# Designing a minibinder for the pyruvate ferredoxin oxidoreductase delta subunit

The target is the delta subunit of a bacterial pyruvate ferredoxin oxidoreductase.

Target sequence: MYYVAKVDQEKCATYNCRQCTLFCPEANTLMFDEDKNAAYVVEDRCKGCALCVYVCSDLLKRDCITMEMVT

Starting binder: HFNGKKEYLKILMLLMLIVMKIIKKYLKDSKKRDEALKKIAKEKQKAHRIIKKAKSAKEAKEAIRKAAKNIAKILKSFGAKDYKKVINFAKNQ

Modelled complex:
């Protein structure tokens, strides 16, 4: 049982934002999809630190990223 | 060869956590938060690149201290009062 970040890309694309990708501490994990204009997570690299949720939701109030439990 | 890069990248992450808490405390407008975060991200990325290429602990520490100084100036320009905590954290590393 562990948590991974998931991006609501349709919502994310409306902000023209990539702030979360700039602060993720894991290399090549939270990245930007230029075609969709939205961030995405490489789930097997995500360590579940939730920093991206802090930036996107707590600070920016954009609510595009959630932590989801994997079983 | 310098083997402490991962330690100093973790220190840079801890610095960013301190910075984000200061932003949350003193900058209440999300547009101002976004503006500050964009400027701070540039300084974090500069420090990250220097630490990855660092040849000594001295170079990595200097990168963190330089980033802290520049980020403190950014925080001050946005009206944050605890910006000196950023500099003090970097000095203690």
């Amino acid at each position: 049982m562990y948590y991974v970040a998931k991006v609501d890309q349709e919502k994310c694309a409306t902000y023209n934002c990539r702030q979360c990708t700039l602060f993720c501490p894991e290399a090549n994990t939270l990245m930007f999809d230029e075609d969709k204009n939205a961030a995405y997570v490489v789930e097997d690299r995500c360590k579940g630190c939730a920093l991206c949720v802090y930036v996107c939701s707590d600070l920016l109030k954009r609510d595009c990223i959630t932590m989801e439990m994997v079983t | 060869h310098f083997n402490g890069k991962k330690e100093y990248l973790k220190i840079l992450m801890l610095l960013m956590l301190i910075v984000m808490k200061i932003i949350k405390k003193y900058l209440k407008d999300s547009k101002k938060r976004d503006e500050a975060l964009k400027k701070i991200a540039k300084e974090k990325q500069k420090a990250h690149r220097i630490i990855k290429k660092a040849k000594s602990a001295k170079e990595a520490k200097e990168a963190i201290r330089k980033a802290a100084k520049n980020i403190a100036k950014i925080l001050k320009s946005f009206g944050a009062k605890d910006y000196k905590k950023v500099i003090n954290f970097a000095k203690n590393q």

All structures here are computed, and every statement about binding is a prediction from a modeled interface, not a measurement.

## The first helix and its neighbor

The first variant is M13Y, in the binder's first helix, where methionine rests against target P25. It ranks far higher than the starting design and becomes the parent sequence. Y13 keeps P25 and adds target C49 and L51, while binder L17 largely lets go of L51. The broad ring probably covers this nonpolar patch better than a slender methionine can.

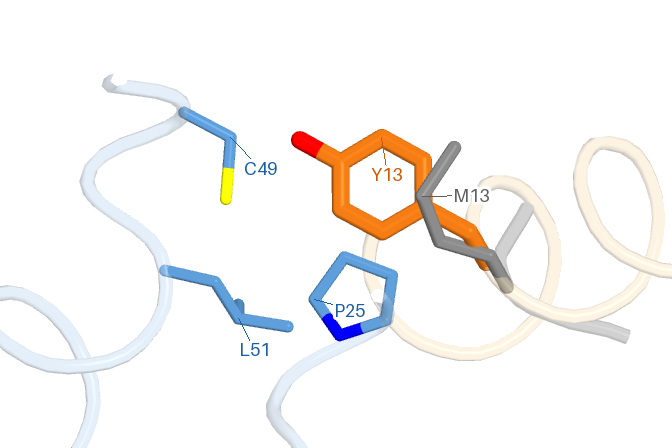
M13Y with target P25, C49 and L51, showing the old side chain in gray, the new one in orange and the target in blue. Throughout, dashed lines are the polar contacts of just the one model drawn; some don't hold up in repeat predictions, and the text doesn't count them.

A36V changes a second-helix alanine that has no lasting contact with the target. The variant ranks lower, so alanine stays. Valine makes no contact either, and binder S30 loses its hold on target L60, but why this follows is unclear.

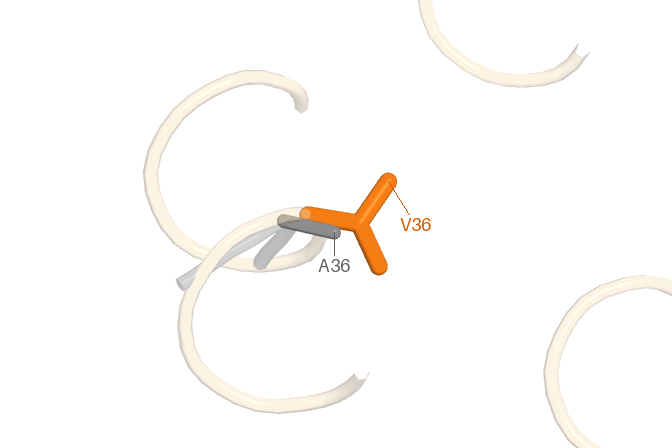
A36V, with no target residue near enough to draw.

L17I replaces a first-helix leucine that now only grazes target L51. The model finds it tolerated, with no real change in rank, and the parent sequence stays. Isoleucine grazes L51 too, so this marginal contact seems indifferent to the choice.

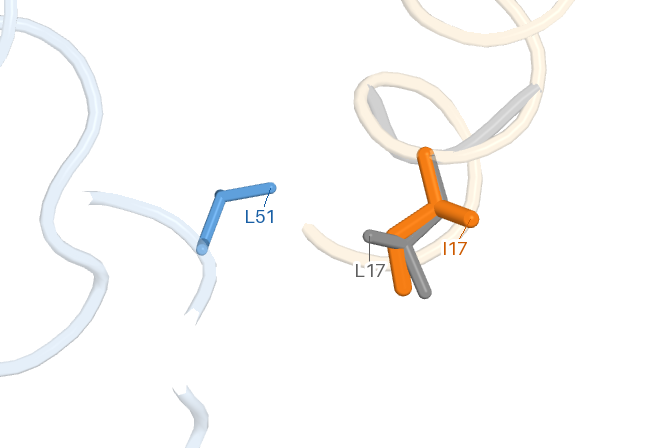
L17I beside target L51.

## The second helix, from target L22 to K61

Binder L37 sits against target F23, L59 and L60. Replacing it through L37T is predicted to be severely damaging. The model can no longer place the binder reliably, probably because the short, polar threonine cannot bridge three hydrophobic side chains.

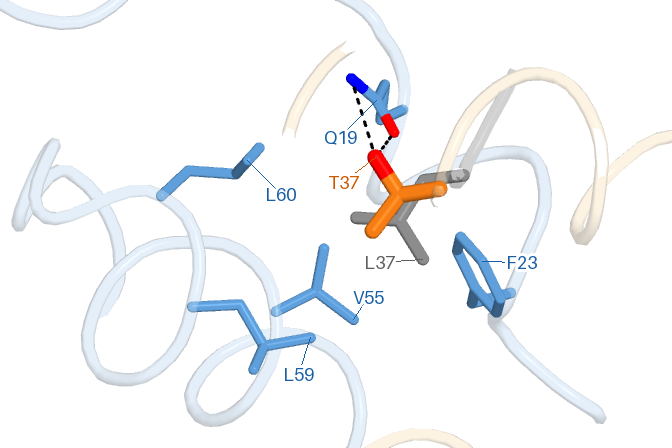
L37T with target Q19, F23, V55, L59 and L60.

R33Q/I40V/A41M/K44R alters four second-helix residues. Binder R33 hydrogen bonds to the backbone of target D58 and L59 and leans on L59. Binder I40 touches target F23, binder A41 touches L22 and F23, and binder K44 hydrogen bonds to the L22 backbone. This variant is much less likely to bind, by the model, and has no dependable docked arrangement. Lost hydrogen bonds or crowding at position 41 could contribute, but no replacement can be singled out.

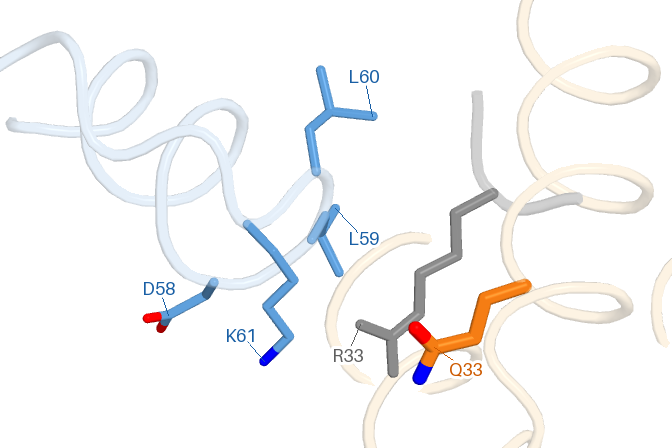
R33Q with target D58, L59, L60 and K61.

K44A changes only the lysine that bonds to the backbone of target L22. It ranks far lower. Alanine has no stable contact, and the interface rearranges: binder Q45 meets target L22 and binder H48 bonds to the P25 backbone, while binder Y13, S30 and I40 lose target P25, L60 and F23, respectively. The lysine's amino group may help hold the binder in register by donating to a backbone carbonyl.

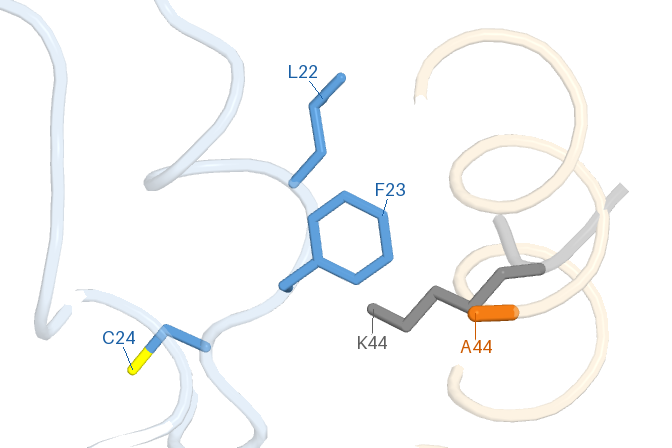
K44A with target L22, F23 and C24.

With L37V, the leucine against target F23, L59 and L60 becomes a smaller hydrophobic residue. The predicted damage is severe, and no reliable binding geometry emerges. Since valine fares like threonine, removing the hydroxyl is not enough. The site appears to need leucine's reach, and both substitutes also branch at the beta carbon, which helices disfavor.

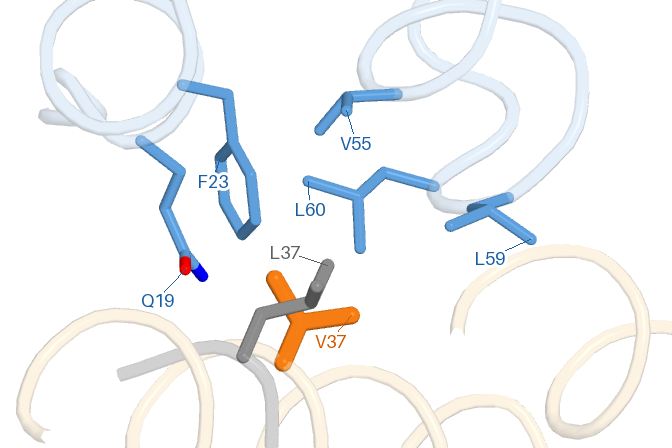
L37V with target Q19, F23, V55, L59 and L60.

S30L replaces a second-helix serine that touches target L60. It is predicted to be advantageous and joins Y13 in the parent sequence. Leucine contacts both L60 and K61 of the target, and binder R33 no longer lies close to the similarly charged K61. Extra nonpolar contact and reduced repulsion could both help.

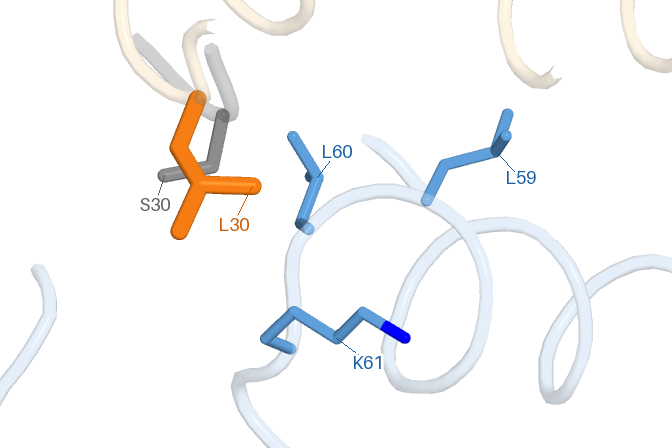
S30L with target L59, L60 and K61.

K44D reverses the charge of the lysine bonded to the target L22 backbone. The variant ranks lower and is set aside. Aspartate only brushes target L22 and F23. Binder Y13 gains a hydrogen bond to the target C49 backbone but loses P25, and binder M16 loses target F23. A short carboxylate cannot donate to a carbonyl, which plausibly explains the drop.

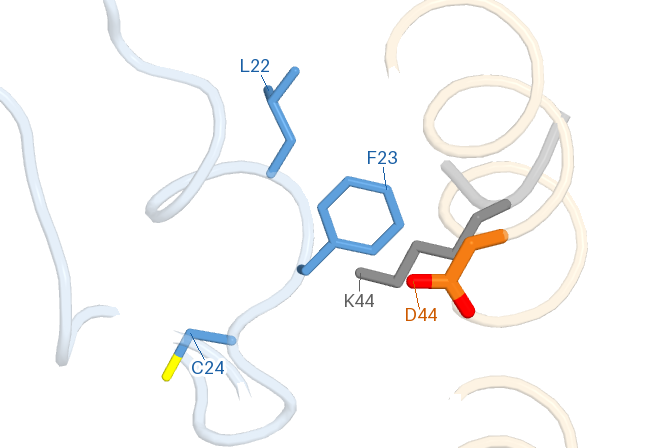
K44D with target L22, F23 and C24.

K44M puts a long, uncharged side chain in place of that same hydrogen-bonding lysine. By the model, binding becomes much less likely. Methionine finds no lasting contact, and binder I40 loses target F23. Length alone seems insufficient: alanine, aspartate and methionine all lack the donor group, although the contacts do not explain why aspartate costs least.

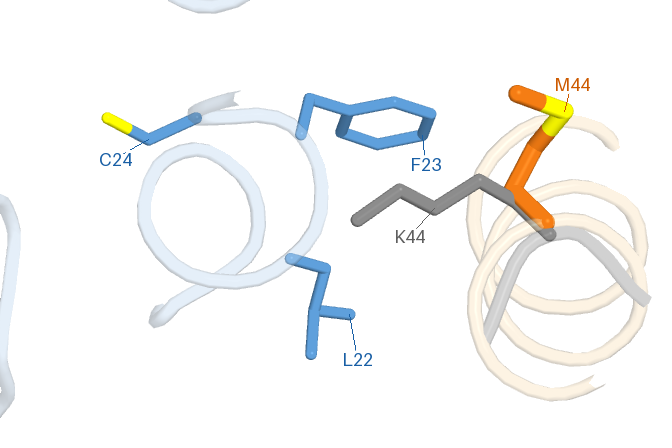
K44M with target L22, F23 and C24.

## Around target F23 and the periphery

M16F/L37S/E43Q/Q45K spans both helices. Binder M16 touches target F23, and binder L37 touches F23, L59 and L60. Binder E43 has no stable contact, and binder Q45 just skims target L22. The variant ranks far lower, with no trustworthy placement on the target. L37S is a natural suspect given the other small residues tried there, but it is not tested alone.

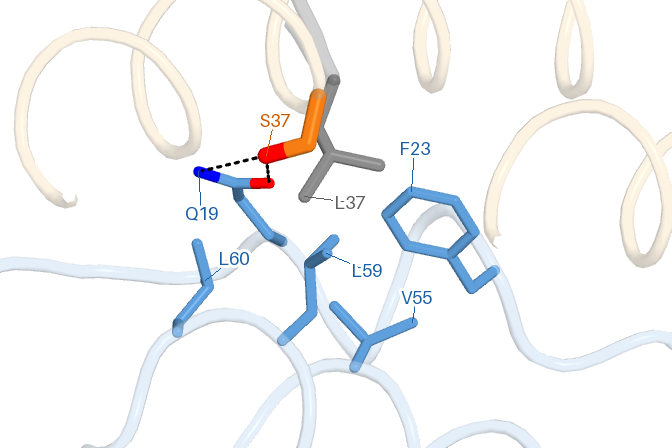
L37S with target Q19, F23, V55, L59 and L60.

Y8F removes the hydroxyl from a first-helix tyrosine with no persistent target contact. The rank is essentially unchanged, and the parent sequence keeps tyrosine. Phenylalanine also stays clear of the target, so the hydroxyl appears unimportant to the interface.

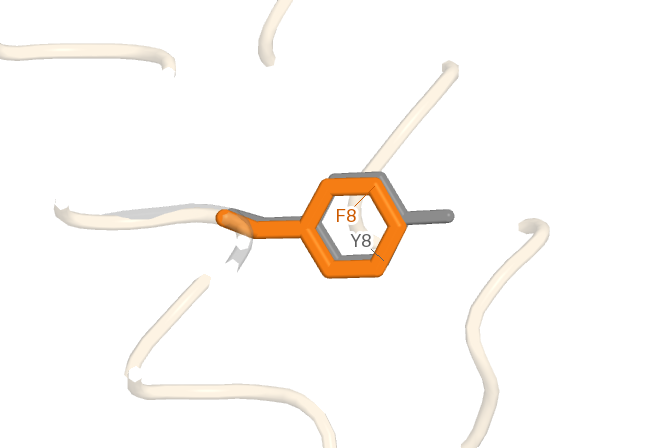
Y8F, with no target residue within drawing range.

In L17I/A36V/Q45K/K52D, binder L17 and Q45 start with only glancing contacts, to target L51 and L22 respectively, while binder A36 and K52 have no steady ones. The combination ranks higher, and all four replacements enter the parent sequence. I17 still skims target L51, and the other three make no stable contact, so contacts do not explain the gain. Earlier, L17I alone was neutral and A36V alone ranked lower, a reminder that single results need not predict a combination.

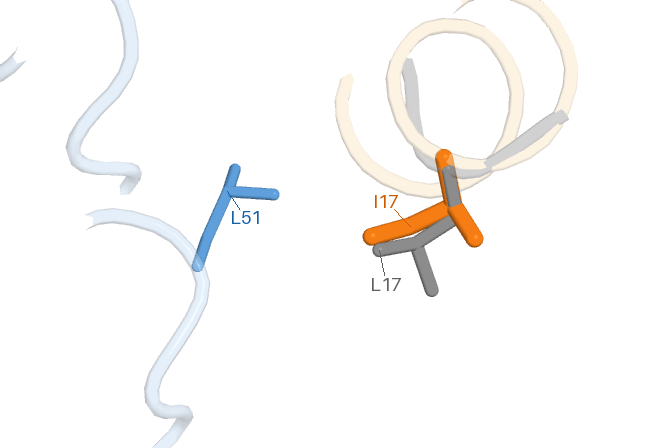
L17I, from the combined variant, beside target L51.

M16I/L30D/D34Y/A41V changes four contacting residues. Binder M16 touches target F23, binder L30 now touches only target K61, and binder A41 meets target L22 and F23. Binder D34 hydrogen bonds to target Q19, rests on L60 and forms a salt bridge with R62. The set is predicted to be highly damaging, and the model cannot settle on a complex. Tyrosine cannot keep the salt bridge and valine may crowd position 41, but the individual effects remain unknown.

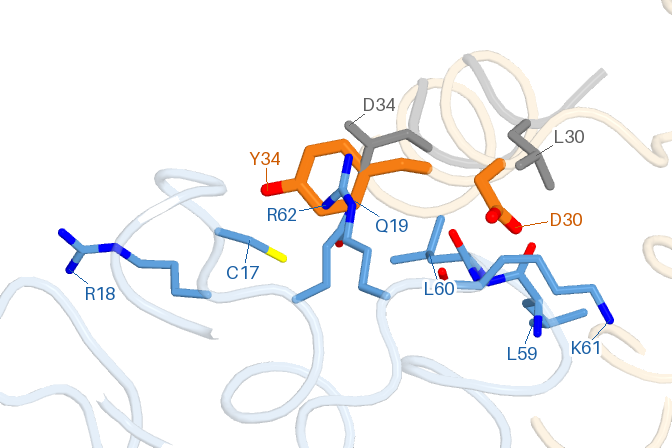
D34Y and L30D, overlaid on the parent sequence's pose, with target C17, R18, Q19 and L59 to R62.

## The first helix at target F23 and P25

M16R puts a charge where binder methionine lies against target F23. It ranks far lower and is not kept. Arginine hydrogen bonds to the F23 backbone but gives up the packing, which suggests that a polar bond is a poor substitute for nonpolar cover on this ring.

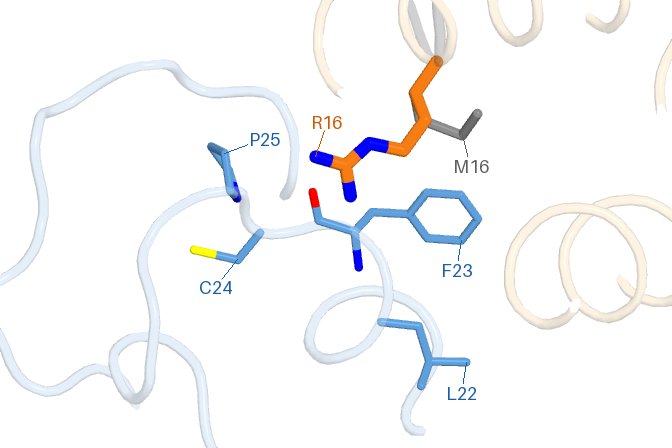
M16R with target L22, F23, C24 and P25.

Y13F takes the hydroxyl off the binder ring that covers target P25, C49 and L51. It is predicted to be tolerated, ranking about level with the parent sequence, which keeps tyrosine. Phenylalanine holds all three contacts, so the ring probably accounts for the earlier gain.

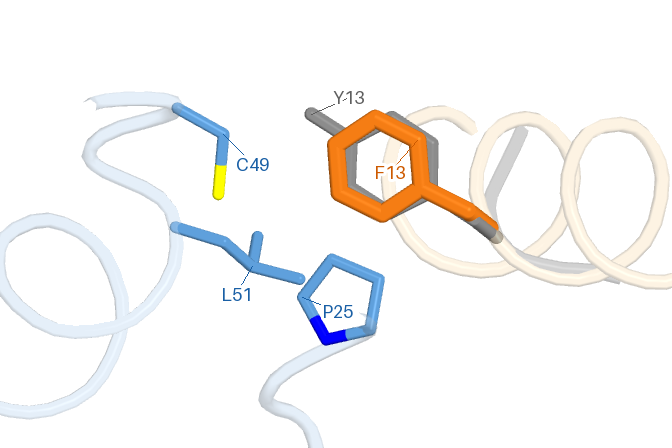
Y13F with target P25, C49 and L51.

## The whole interface

The best design carries M13Y/L17I/S30L/A36V/Q45K/K52D. It ranks far higher than the start, and its interface is predicted with confidence.

Final binder: HFNGKKEYLKILYLLMIIVMKIIKKYLKDLKKRDEVLKKIAKEKKKAHRIIDKAKSAKEAKEAIRKAAKNIAKILKSFGAKDYKKVINFAKNQ

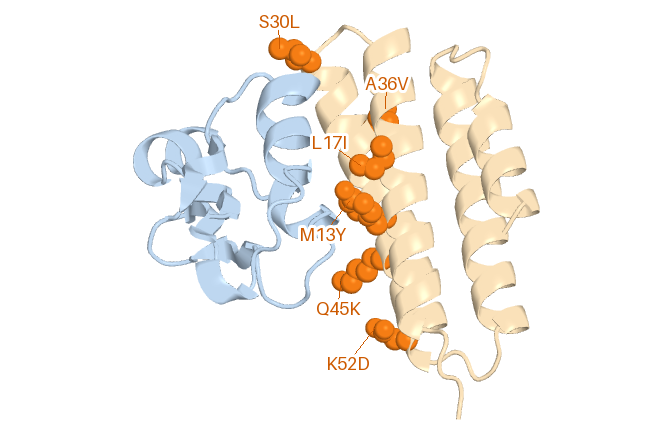
The final complex, with the target in pale blue, the binder in pale orange and side chains that differ from the start as orange spheres.

The predictions favor a hydrophobic center with polar anchors around it. On the binder, they favor an aromatic ring at 13 over target P25, C49 and L51, nonpolar methionine at 16 against F23, leucine at 37 across F23, L59 and L60, and leucine at 30 beside K61. Binder M20, never varied, spans target F23, L51, Y54, V55 and L59, while binder I40 and A41 complete the cover around F23.

Among the anchors, the best support is for lysine at binder position 44, donating to the target L22 backbone. The modeled interface also uses binder R33 against the target D58 and L59 backbone, binder D34 with target Q19 and R62, and binder K24 with target D58, though none is tested alone. The predictions argue against shortening binder L37, putting arginine at 16 or removing the hydrogen-bond donor at 44.